# Changing an antibody against a Patescibacteria nucleotidyltransferase domain protein

The target is a nucleotidyltransferase domain-containing protein from the Patescibacteria group: MDKKTVITQDLSDLLSRYVARIREAGIPIEKVILFGSHARGTAKPESDIDLCVVSSQFGRDYHTSMVQLRILLSDIDRAVDVVPYTPEDLLDKYDPLAHEIRRYGIPVL

The starting antibody Fv, numbered sequentially along each chain (its residues are labelled VH or VL below, and unlabelled residues are the target's): VH: EVQLVESGGGLVQPGGSLRLSCAASGYTSDFEYVHWVRQAPGKGLEWVGYNRPDNGGTNYNEKFKGRFTISSDKSKNTAYLQMNSLRAEDTAVYYCSREDPLLDEYYWGQGTLVTVSS VL: DIQMTQSPSSLSASVGDRVTITCRASQARESIVAWYQQKPGKAPKLLIYSASNLHTGVPSRFSGSGSGTDFTLTISSLQPEDFATYYCQESFFMILTFGQGTKVEIK

A model of the two together, with the target as the first chain:
């Protein structure tokens, strides 16, 4: 039986606004991937939205990339957790989070 | 390298059922989506839905929900489109398309013709 | 649901002409657009992904640009083998929406 992510207009609007801000900040986006409970179809109304933002610009400094992404969430009224990955980070077989994103993630764009 | 071959098309009466297959060779992916896309004669492309072989996830164009079911058998590297309660307007070439959006890999089959006519 | 509207619906051009096809999304959701070429009796062939990235093996005369709601496919110098129908395609949560197509005829 298929698990289905509920794509609400609110979620769609949030993602569009956030992506626009990231691009305006000069960060080229290659992918945005929804993961976690929303992607698995098990989210409750209060569940955090888990997003992986994929950009080759996210280099070796994970902390700096994380701060960049979180600053751009400042006026979004929703609990959003973000992970800044490069395409190569997602291919890492030994990263359990990358494995979760590959198996259950849904590319938003 | 990678080849996708659709099969199972043919002539069927309205109200009938048909199962299409899309067999792949040379392709494996941890992040694979298998799409079905159809094209009525002289018309444009219309997305039917997708299946995720790794986790069984699906999504459908609302137009077909309840009548069409998309599935896969990972051990045979084959995706399926089960079509029920077929109507004349379902006459089309049905394509499968496999995509790994992480690796930016995109493949299309040759299509299989479904004709729904009395 | 989003609609992708292509312009023009058809065009005629000569070999060597610069051809531009546009695609407009009915809403701005920062989605990414792909472009496909389809010749009669054949499956669609991916030309451009992520609005501007040239797919492997596609001639450099093809280019894509745009963002937001407005996207463009350009053929810088039309060749006889470019006679085809072209489709834009938006992807959002892996839901695919195709434009209605633009038929390019070579004079």
């Amino acid at each position: 039986m298929d698990k289905k992510t509920v794509i609400t207009q609110d979620l769609s609007d949030l993602l569009s606004r956030y992506v626009a801000r990231i691009r305006e900040a000069g960060i080229p986006i290659e992918k945005v991937i929804l993961f976690g409970s929303h992607a698995r179809g098990t989210a409750k109304p209060e569940s955090d939205i888990d997003l992986c933002v994929v950009s080759s610009q996210f280099g070796r400094d994970y902390h700096t990339s994380m701060v960049q992404l979180r600053i751009l969430l400042s006026d979004i009224d929703r609990a959003v957790d973000v992970v800044p990955y490069t395409p190569e980070d997602l291919l890492d077989k030994y990263d359990p989070l990358a494995h979760e994103i590959r198996r259950y993630g849904i590319p938003v764009l | 390298e990678v080849q996708l071959v659709e099969s199972g098309g043919g002539l069927v009466q309205p109200g009938g059922s048909l199962r299409l297959s899309c067999a792949a060779s040379g392709y494996t992916s941890d992040f694979e989506y298998v799409h079905w896309v159809r094209q009525a004669p002289g018309k444009g492309l219309e997305w039917v839905g997708y299946n995720r072989p790794d986790n069984g996830g699906t999504n459908y164009n609302e137009k077909f929900k309840g009548r069409f079911t998309i599935s896969s058998d990972k051990s045979k590297n084959t995706a399926y489109l089960q079509m029920n309660s077929l109507r004349a307007e379902d006459t089309a070439v049905y394509y499968c398309s496999r995509e790994d959006p992480l690796l930016d890999e995109y493949y299309w089959g040759q299509g299989t013709l479904v004709t729904v006519s009395s | 649901d989003i609609q992708m509207t292509q312009s023009p619906s058809s065009l005629s051009a000569s070999v060597g002409d610069r051809v531009t096809i546009t695609c407009r999304a009915s809403q701005a959701r920062e989605s990414i657009v792909a472009w496909y070429q389809q010749k009669p009796g054949k499956a669609p062939k991916l030309l451009i992904y992520s609005a501007s990235n040239l797919h492997t093996g596609v001639p450099s005369r093809f280019s894509g640009s745009g963002s937001g709601t407005d996207f463009t496919l350009t053929i810088s110098s039309l060749q006889p083998e470019d006679f085809a129908t072209y489709y834009c395609q938006e992807s959002f949560f892996m839901i695919l929406t195709f434009g209605q197509g633009t038929k390019v005829e070579i004079k």

Nothing here was tested at the bench, so all structures and effects on binding are model predictions.

## 1. CDR-H1

This variant changes VH Phe31 to Trp and VH Tyr33 to Leu. VH Phe31 rests against the target's Ile33, Arg102 and Pro107, while VH Tyr33 covers Pro107 and hydrogen-bonds to the Gly105 backbone.

Predicted affinity sinks far below the running best, the starting design. The tryptophan reaches Leu91 and Arg102, and the leucine finds no lasting contact. Neither holds Pro107, which may be the problem, since proline stacks well against aromatic rings.

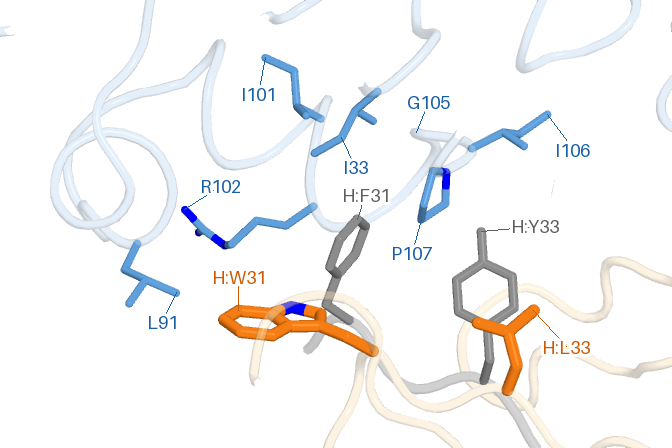
VH Phe31 to Trp and VH Tyr33 to Leu near target Arg102 and Pro107, with old side chains gray, new ones orange and target residues blue. Only one of the repeated predictions is pictured each time, with dashes for its possible hydrogen bonds; the text follows the consensus of the predictions, so the two can differ.

## 2. CDR-H1, H3 and L3

The changes are VH Phe31 to Tyr, VH Pro101 to Ile and VL Phe93 to Leu. VH Phe31 meets Ile33, Arg102 and Pro107. VH Pro101 touches Pro107 and bonds through its backbone to Lys31. VL Phe93 fills a hydrophobic patch of Ile7, Leu11, Leu15, Ile106 and Val108.

Modelled binding parallels the running best, which stays. The tyrosine hydrogen-bonds to Arg102, the isoleucine keeps the proline's contacts, and the leucine covers the patch except Leu11. Staying hydrophobic seems enough at the latter two positions.

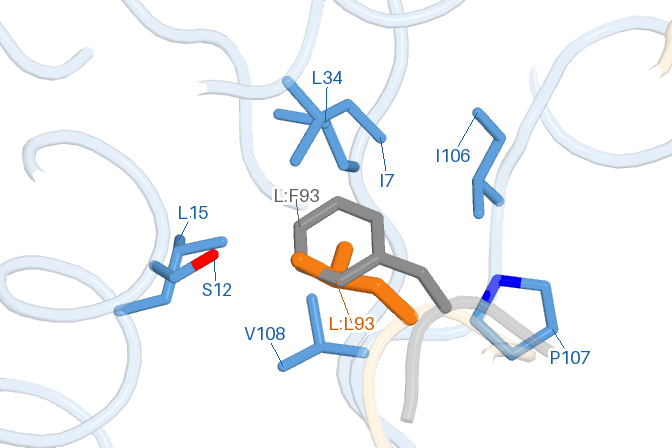
VL Phe93 to Leu among target Ile7, Leu15, Ile106 and Val108.

## 3. CDR-H2, H3 and L3

Here VH Gly56 goes to Leu, VH Leu102 to Val and VL Phe93 to Leu. The glycine has no regular partner, VH Leu102 touches Leu90, Leu91 and Arg102, and VL Phe93 occupies the hydrophobic patch.

All told, the variant is predicted to bind no differently and is not kept. VH Leu56 stays clear of the target, the shorter valine retains only Leu90, and VL Leu93 still meets Ile7, Leu15 and Val108. Both contact sites appear to tolerate smaller hydrophobes.

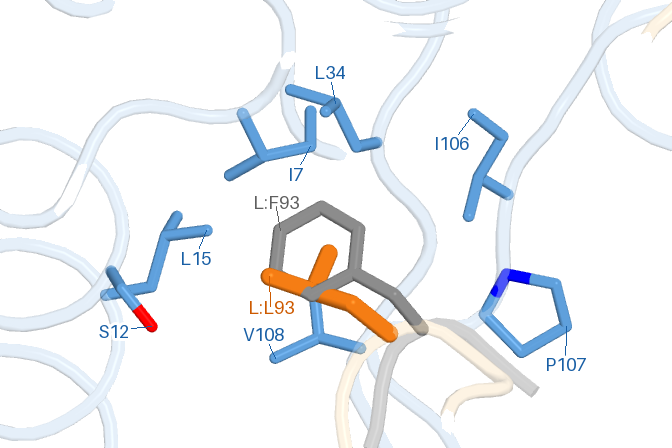
VL Phe93 to Leu beside target Ile7, Ser12, Leu15 and Val108.

## 4. CDR-H2 and L1

This one changes VH Arg52 to His, VH Gly57 to Tyr and VL Arg29 to Gln. VH Arg52 hydrogen-bonds to the backbone of Arg102 and Arg103, the glycine makes no contact, and VL Arg29 bonds through its backbone to Ser16.

Computed affinity falls below the running best. The tyrosine gains Lys3, Ala39 and Ile106, but the histidine and glutamine only graze the target. Histidine plausibly lacks the reach and charge to serve those backbone carbonyls.

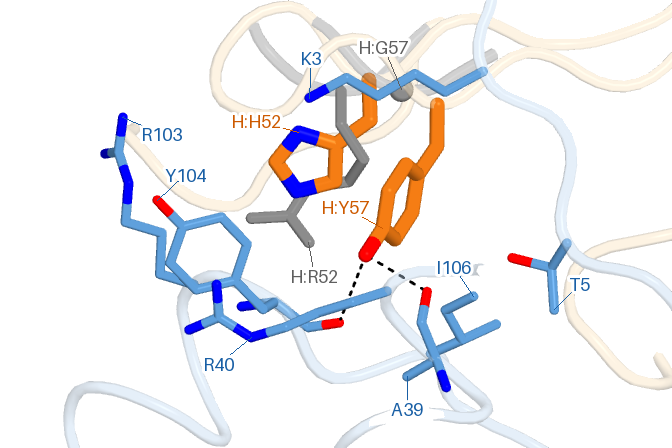
VH Gly57 to Tyr and VH Arg52 to His near target Lys3, Ala39 and Arg103.

## 5. CDR-H2 and L3

The changes are VH Tyr50 to Ser and VL Ile95 to Pro. The tyrosine has no consistent target contact, and the isoleucine just brushes Ile7.

Predicted binding badly underperforms the running best, and the model cannot place the antibody reliably. Direct contacts don't explain this. Removing a large ring or forcing a proline into the loop might disturb the binding site's shape.

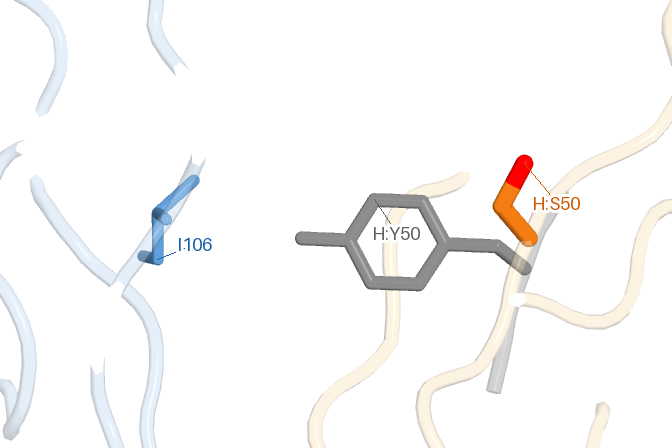
VH Tyr50 to Ser near target Ile106, with the variant overlaid on the earlier design's pose.

## 6. CDR-H1 and L3

Now VH Phe31 goes to Tyr, VH Tyr33 to Phe and VL Phe92 to Tyr. The VH pair share Pro107, with VH Tyr33 also bonding to Gly105, and VL Phe92 lies against Ser12 and Val108.

Overall, the variant is predicted to bind more strongly and becomes the running best. VH Tyr31 now bonds to the Gly105 backbone, VH Phe33 covers Ile106 and Pro107, and VL Tyr92 touches Ile7 and hydrogen-bonds to Ser12. Keeping the rings while placing hydroxyls near polar partners may be what helps.

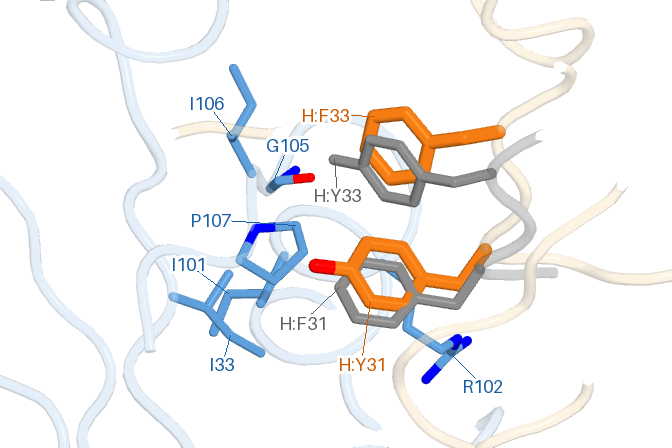
VH Phe31 to Tyr and VH Tyr33 to Phe beside target Arg102, Gly105, Ile106 and Pro107.

## 7. CDR-H1 and L1

This variant changes VH Ser29 to Thr and VL Glu30 to Ile. The serine is off the interface, while the glutamate touches Ser16 and Val19 and forms a salt bridge with Arg23.

Predicted affinity rises above the running best, so both changes carry forward. The threonine makes no contact either. The isoleucine settles against Leu15, Val108 and Leu109, with a backbone bond to Ser16. Burying that nonpolar surface is probably worth more than the salt bridge, though the change is not tried alone.

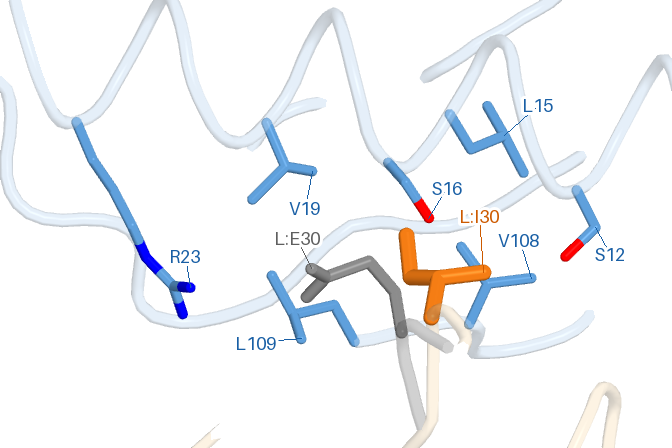
VL Glu30 to Ile near target Leu15, Arg23, Val108 and Leu109.

## 8. CDR-H1, H3 and L1

The changes are VH Tyr31 to Arg, VH Leu103 to Tyr and VL Ile30 to Arg. In the running best, these touch Arg102, Leu91 and the Leu15/Val108/Leu109 cluster, respectively.

Modelled binding trails the running best by a wide margin. The new tyrosine keeps Leu91, but VH Arg31 sits close to Arg102 and VL Arg30 close to Arg23. Charge repulsion at either or both sites is the likely cause.

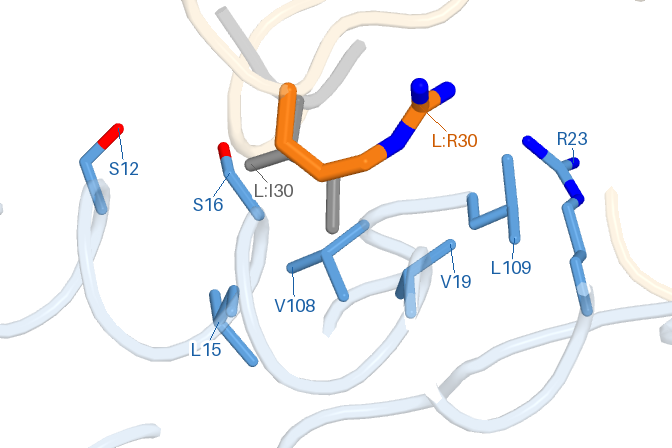
VL Ile30 to Arg near target Leu15, Val19, Arg23 and Leu109.

## 9. CDR-H3 and L1

Here VH Asp104 goes to Asn and VL Ile30 to Glu. The aspartate forms a salt bridge with Lys31, and the isoleucine sits in its nonpolar cluster.

On balance, the variant is predicted to bind more weakly. The neutral asparagine hardly meets Lys31, and the glutamate regains Arg23 but gives up Leu15 and Val108. That fits a preference for a hydrophobe at VL 30, although the lost Lys31 bridge could also be responsible.

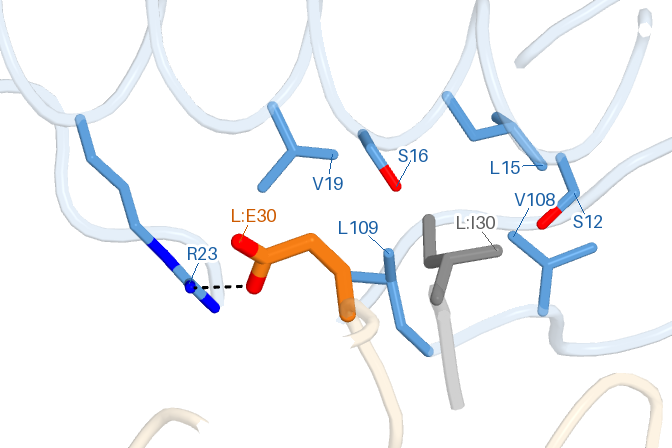
VL Ile30 to Glu near target Val19, Arg23 and Leu109.

## 10. CDR-H2 and H3

This one changes VH Asn55 to Ser, VH Gly56 to Asp and VH Leu102 to Ile. The asparagine touches Tyr104 and hydrogen-bonds with Lys3 and Arg103, the glycine skims Lys3, and the leucine contacts Ile33, Leu90 and Arg102.

Computed affinity stays level with the running best, which stands. The serine keeps only Tyr104, the aspartate pairs with Lys3, and the isoleucine loses Leu90. The new salt bridge may offset the losses, or these contacts may matter little.

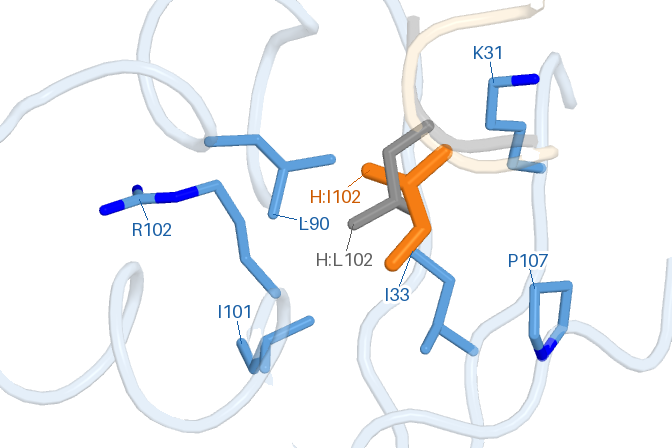
VH Leu102 to Ile beside target Ile33, Leu90 and Arg102.

## 11. CDR-H2

The changes are VH Arg52 to Asp and VH Asp54 to Leu. The arginine hydrogen-bonds along the backbone from Arg102 to Gly105, and the aspartate forms a salt bridge with Arg103.

Predicted binding underperforms the running best. VH Asp52 loses touch with the target, and the leucine merely leans on Arg103. A short acid cannot donate hydrogen bonds to carbonyls, and leucine cannot pair with a charge, so both changes probably cost something.

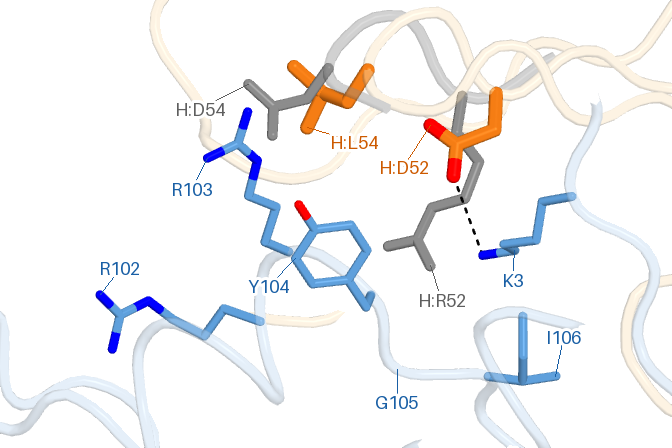
VH Arg52 to Asp and VH Asp54 to Leu beside target Arg102 through Gly105.

## 12. CDR-L1 and L3

Now VL Arg29 goes to Tyr, VL Ile32 to Leu and VL Ile95 to Phe. VL Ile32 lies along Pro107, Val108 and Leu109. VL Arg29 only brushes Ser12 and Ser16, and VL Ile95 brushes Ile7.

All told, the variant is expected to bind much more weakly. The rings reach Gln9 and Lys4, but the leucine keeps only Leu109. Isoleucine's branching may fit this strand better. However, both variants that alter VL Ile95 fare very poorly, so it is also a suspect.

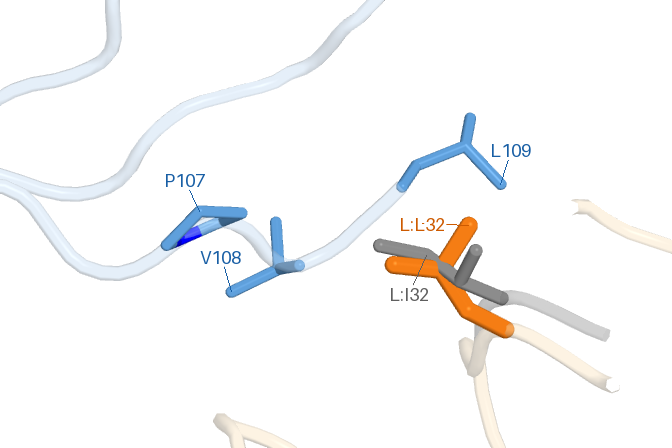
VL Ile32 to Leu against target Pro107, Val108 and Leu109.

## 13. CDR-H2, L1 and L3

This variant changes VH Asn55 to Phe, VL Ile30 to Val and VL Tyr92 to Ala. The asparagine meets Lys3, Arg103 and Tyr104, the isoleucine meets Leu15, Val108 and Leu109, and the tyrosine meets Ile7 and Ser12.

Predicted affinity drops below the running best. The phenylalanine retains only Tyr104, the valine loses Val108 and Leu109, and the alanine reaches nothing. The smaller VL side chains likely leave this surface underfilled.

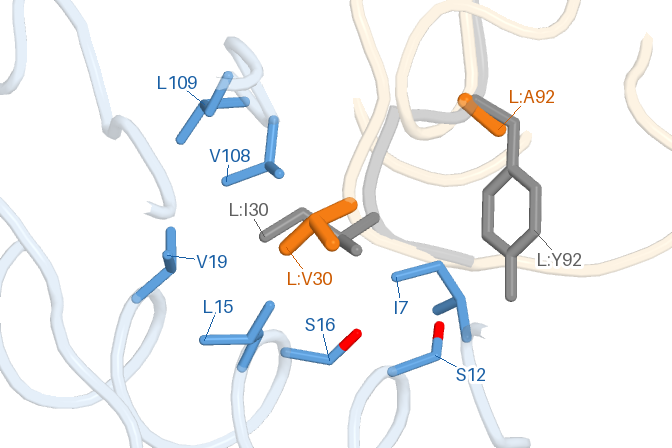
VL Ile30 to Val and VL Tyr92 to Ala near target Ile7, Ser12, Leu15 and Val108.

## 14. CDR-H1 and H3

The changes are VH Phe33 to Trp and VH Leu102 to Ile. The phenylalanine covers Ile106 and Pro107, and the leucine touches Ile33, Leu90 and Arg102.

Modelled binding matches the running best, which is retained. Both replacements preserve those contacts, and the isoleucine adds Pro107. VH 33 apparently has room for a larger ring.

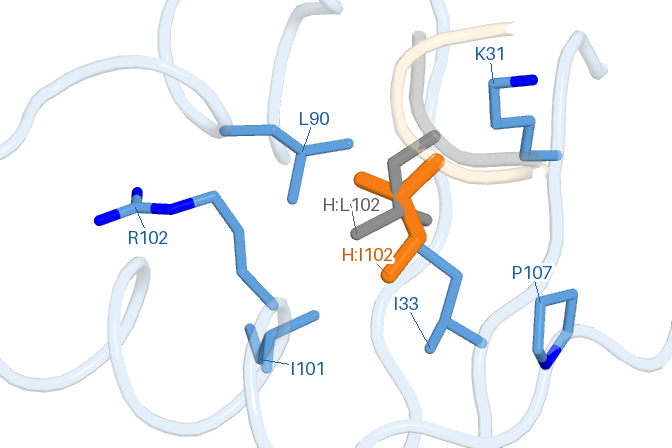
VH Leu102 to Ile among target Ile33, Leu90, Arg102 and Pro107.

## 15. CDR-H1

Here VH Tyr31 returns to Phe and VH Phe33 to Tyr. In the running best, the first rests on Arg102 and the second on Ile106 and Pro107.

Overall, the variant is predicted to bind no differently and is not adopted. VH Phe31 spreads across Ile33, Arg102, Gly105 and Pro107, and VH Tyr33 recovers its Gly105 bond. The two arrangements look interchangeable, which points indirectly to VL Tyr92 as the useful change in variant 6.

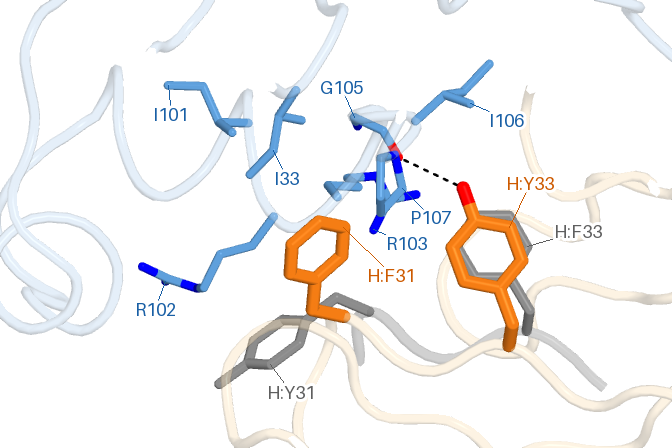
VH Tyr31 to Phe and VH Phe33 to Tyr near target Ile33, Arg102, Gly105 and Pro107.

## 16. CDR-H2

This one changes VH Arg52 to Lys, VH Asn55 to Asp and VH Gly57 to Leu. The arginine bonds along the Arg102 to Gly105 backbone, the asparagine meets Lys3, Arg103 and Tyr104, and the glycine skims Lys3.

Computed affinity holds level with the running best. The lysine bonds only to Arg103, the aspartate keeps its backbone bond to Lys3, and the leucine touches Lys3 and Lys4. A long, positive donor may suffice at VH 52, unless the other changes are compensating.

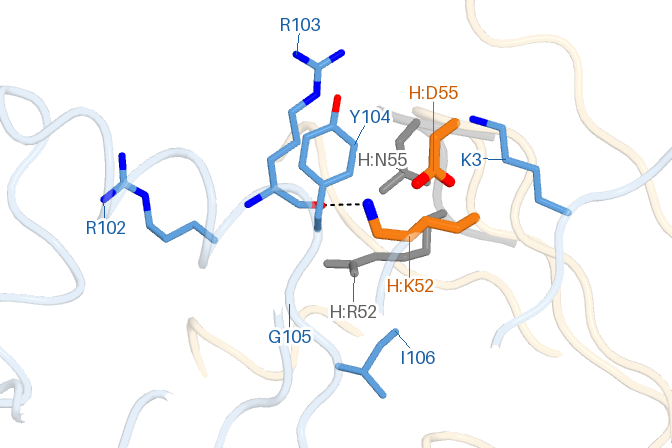
VH Arg52 to Lys and VH Asn55 to Asp near target Lys3, Arg103 and Tyr104.

## What this target wants

The overall best is variant 7, predicted to bind far better than the start. It carries VH Ser29 to Thr, VH Phe31 to Tyr, VH Tyr33 to Phe, VL Glu30 to Ile and VL Phe92 to Tyr.

Its sequence: VH: EVQLVESGGGLVQPGGSLRLSCAASGYTTDYEFVHWVRQAPGKGLEWVGYNRPDNGGTNYNEKFKGRFTISSDKSKNTAYLQMNSLRAEDTAVYYCSREDPLLDEYYWGQGTLVTVSS VL: DIQMTQSPSSLSASVGDRVTITCRASQARISIVAWYQQKPGKAPKLLIYSASNLHTGVPSRFSGSGSGTDFTLTISSLQPEDFATYYCQESYFMILTFGQGTKVEIK

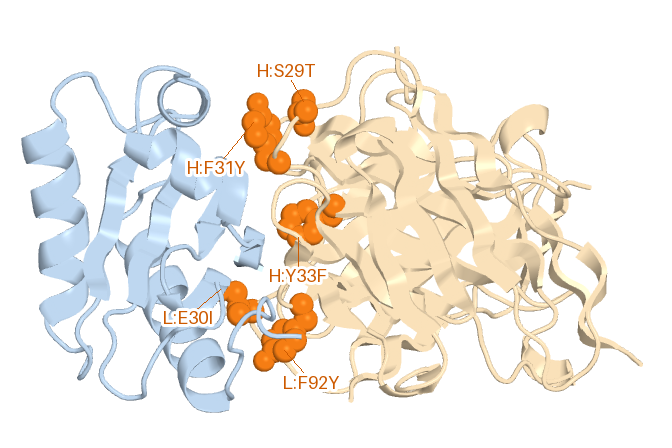
The whole final complex, with the target pale blue, the binder pale orange and side chains that differ from the start as orange spheres.

The predictions favor hydrophobic coverage of the target's Ile106 to Leu109 strand and nearby Ile7 and Leu15. That means Ile at VL 30 and VL 32, Phe or Leu at VL 93, and an aromatic ring at VH 33. VH 31 takes Phe or Tyr, and VH 102 accepts Leu, Ile or Val.

Around that core, they favor Tyr at VL 92 for Ser12, Arg or Lys at VH 52 for the backbone around Arg103, and Asp at VH 54 and VH 104 for Arg103 and Lys31.

They argue against positive charges facing Arg23 or Arg102, shrinking VL 30 and VL 92, and disturbing VH Tyr50 or VL Ile95 despite their scant contact. Since changes always come in groups, each single-position preference remains an inference.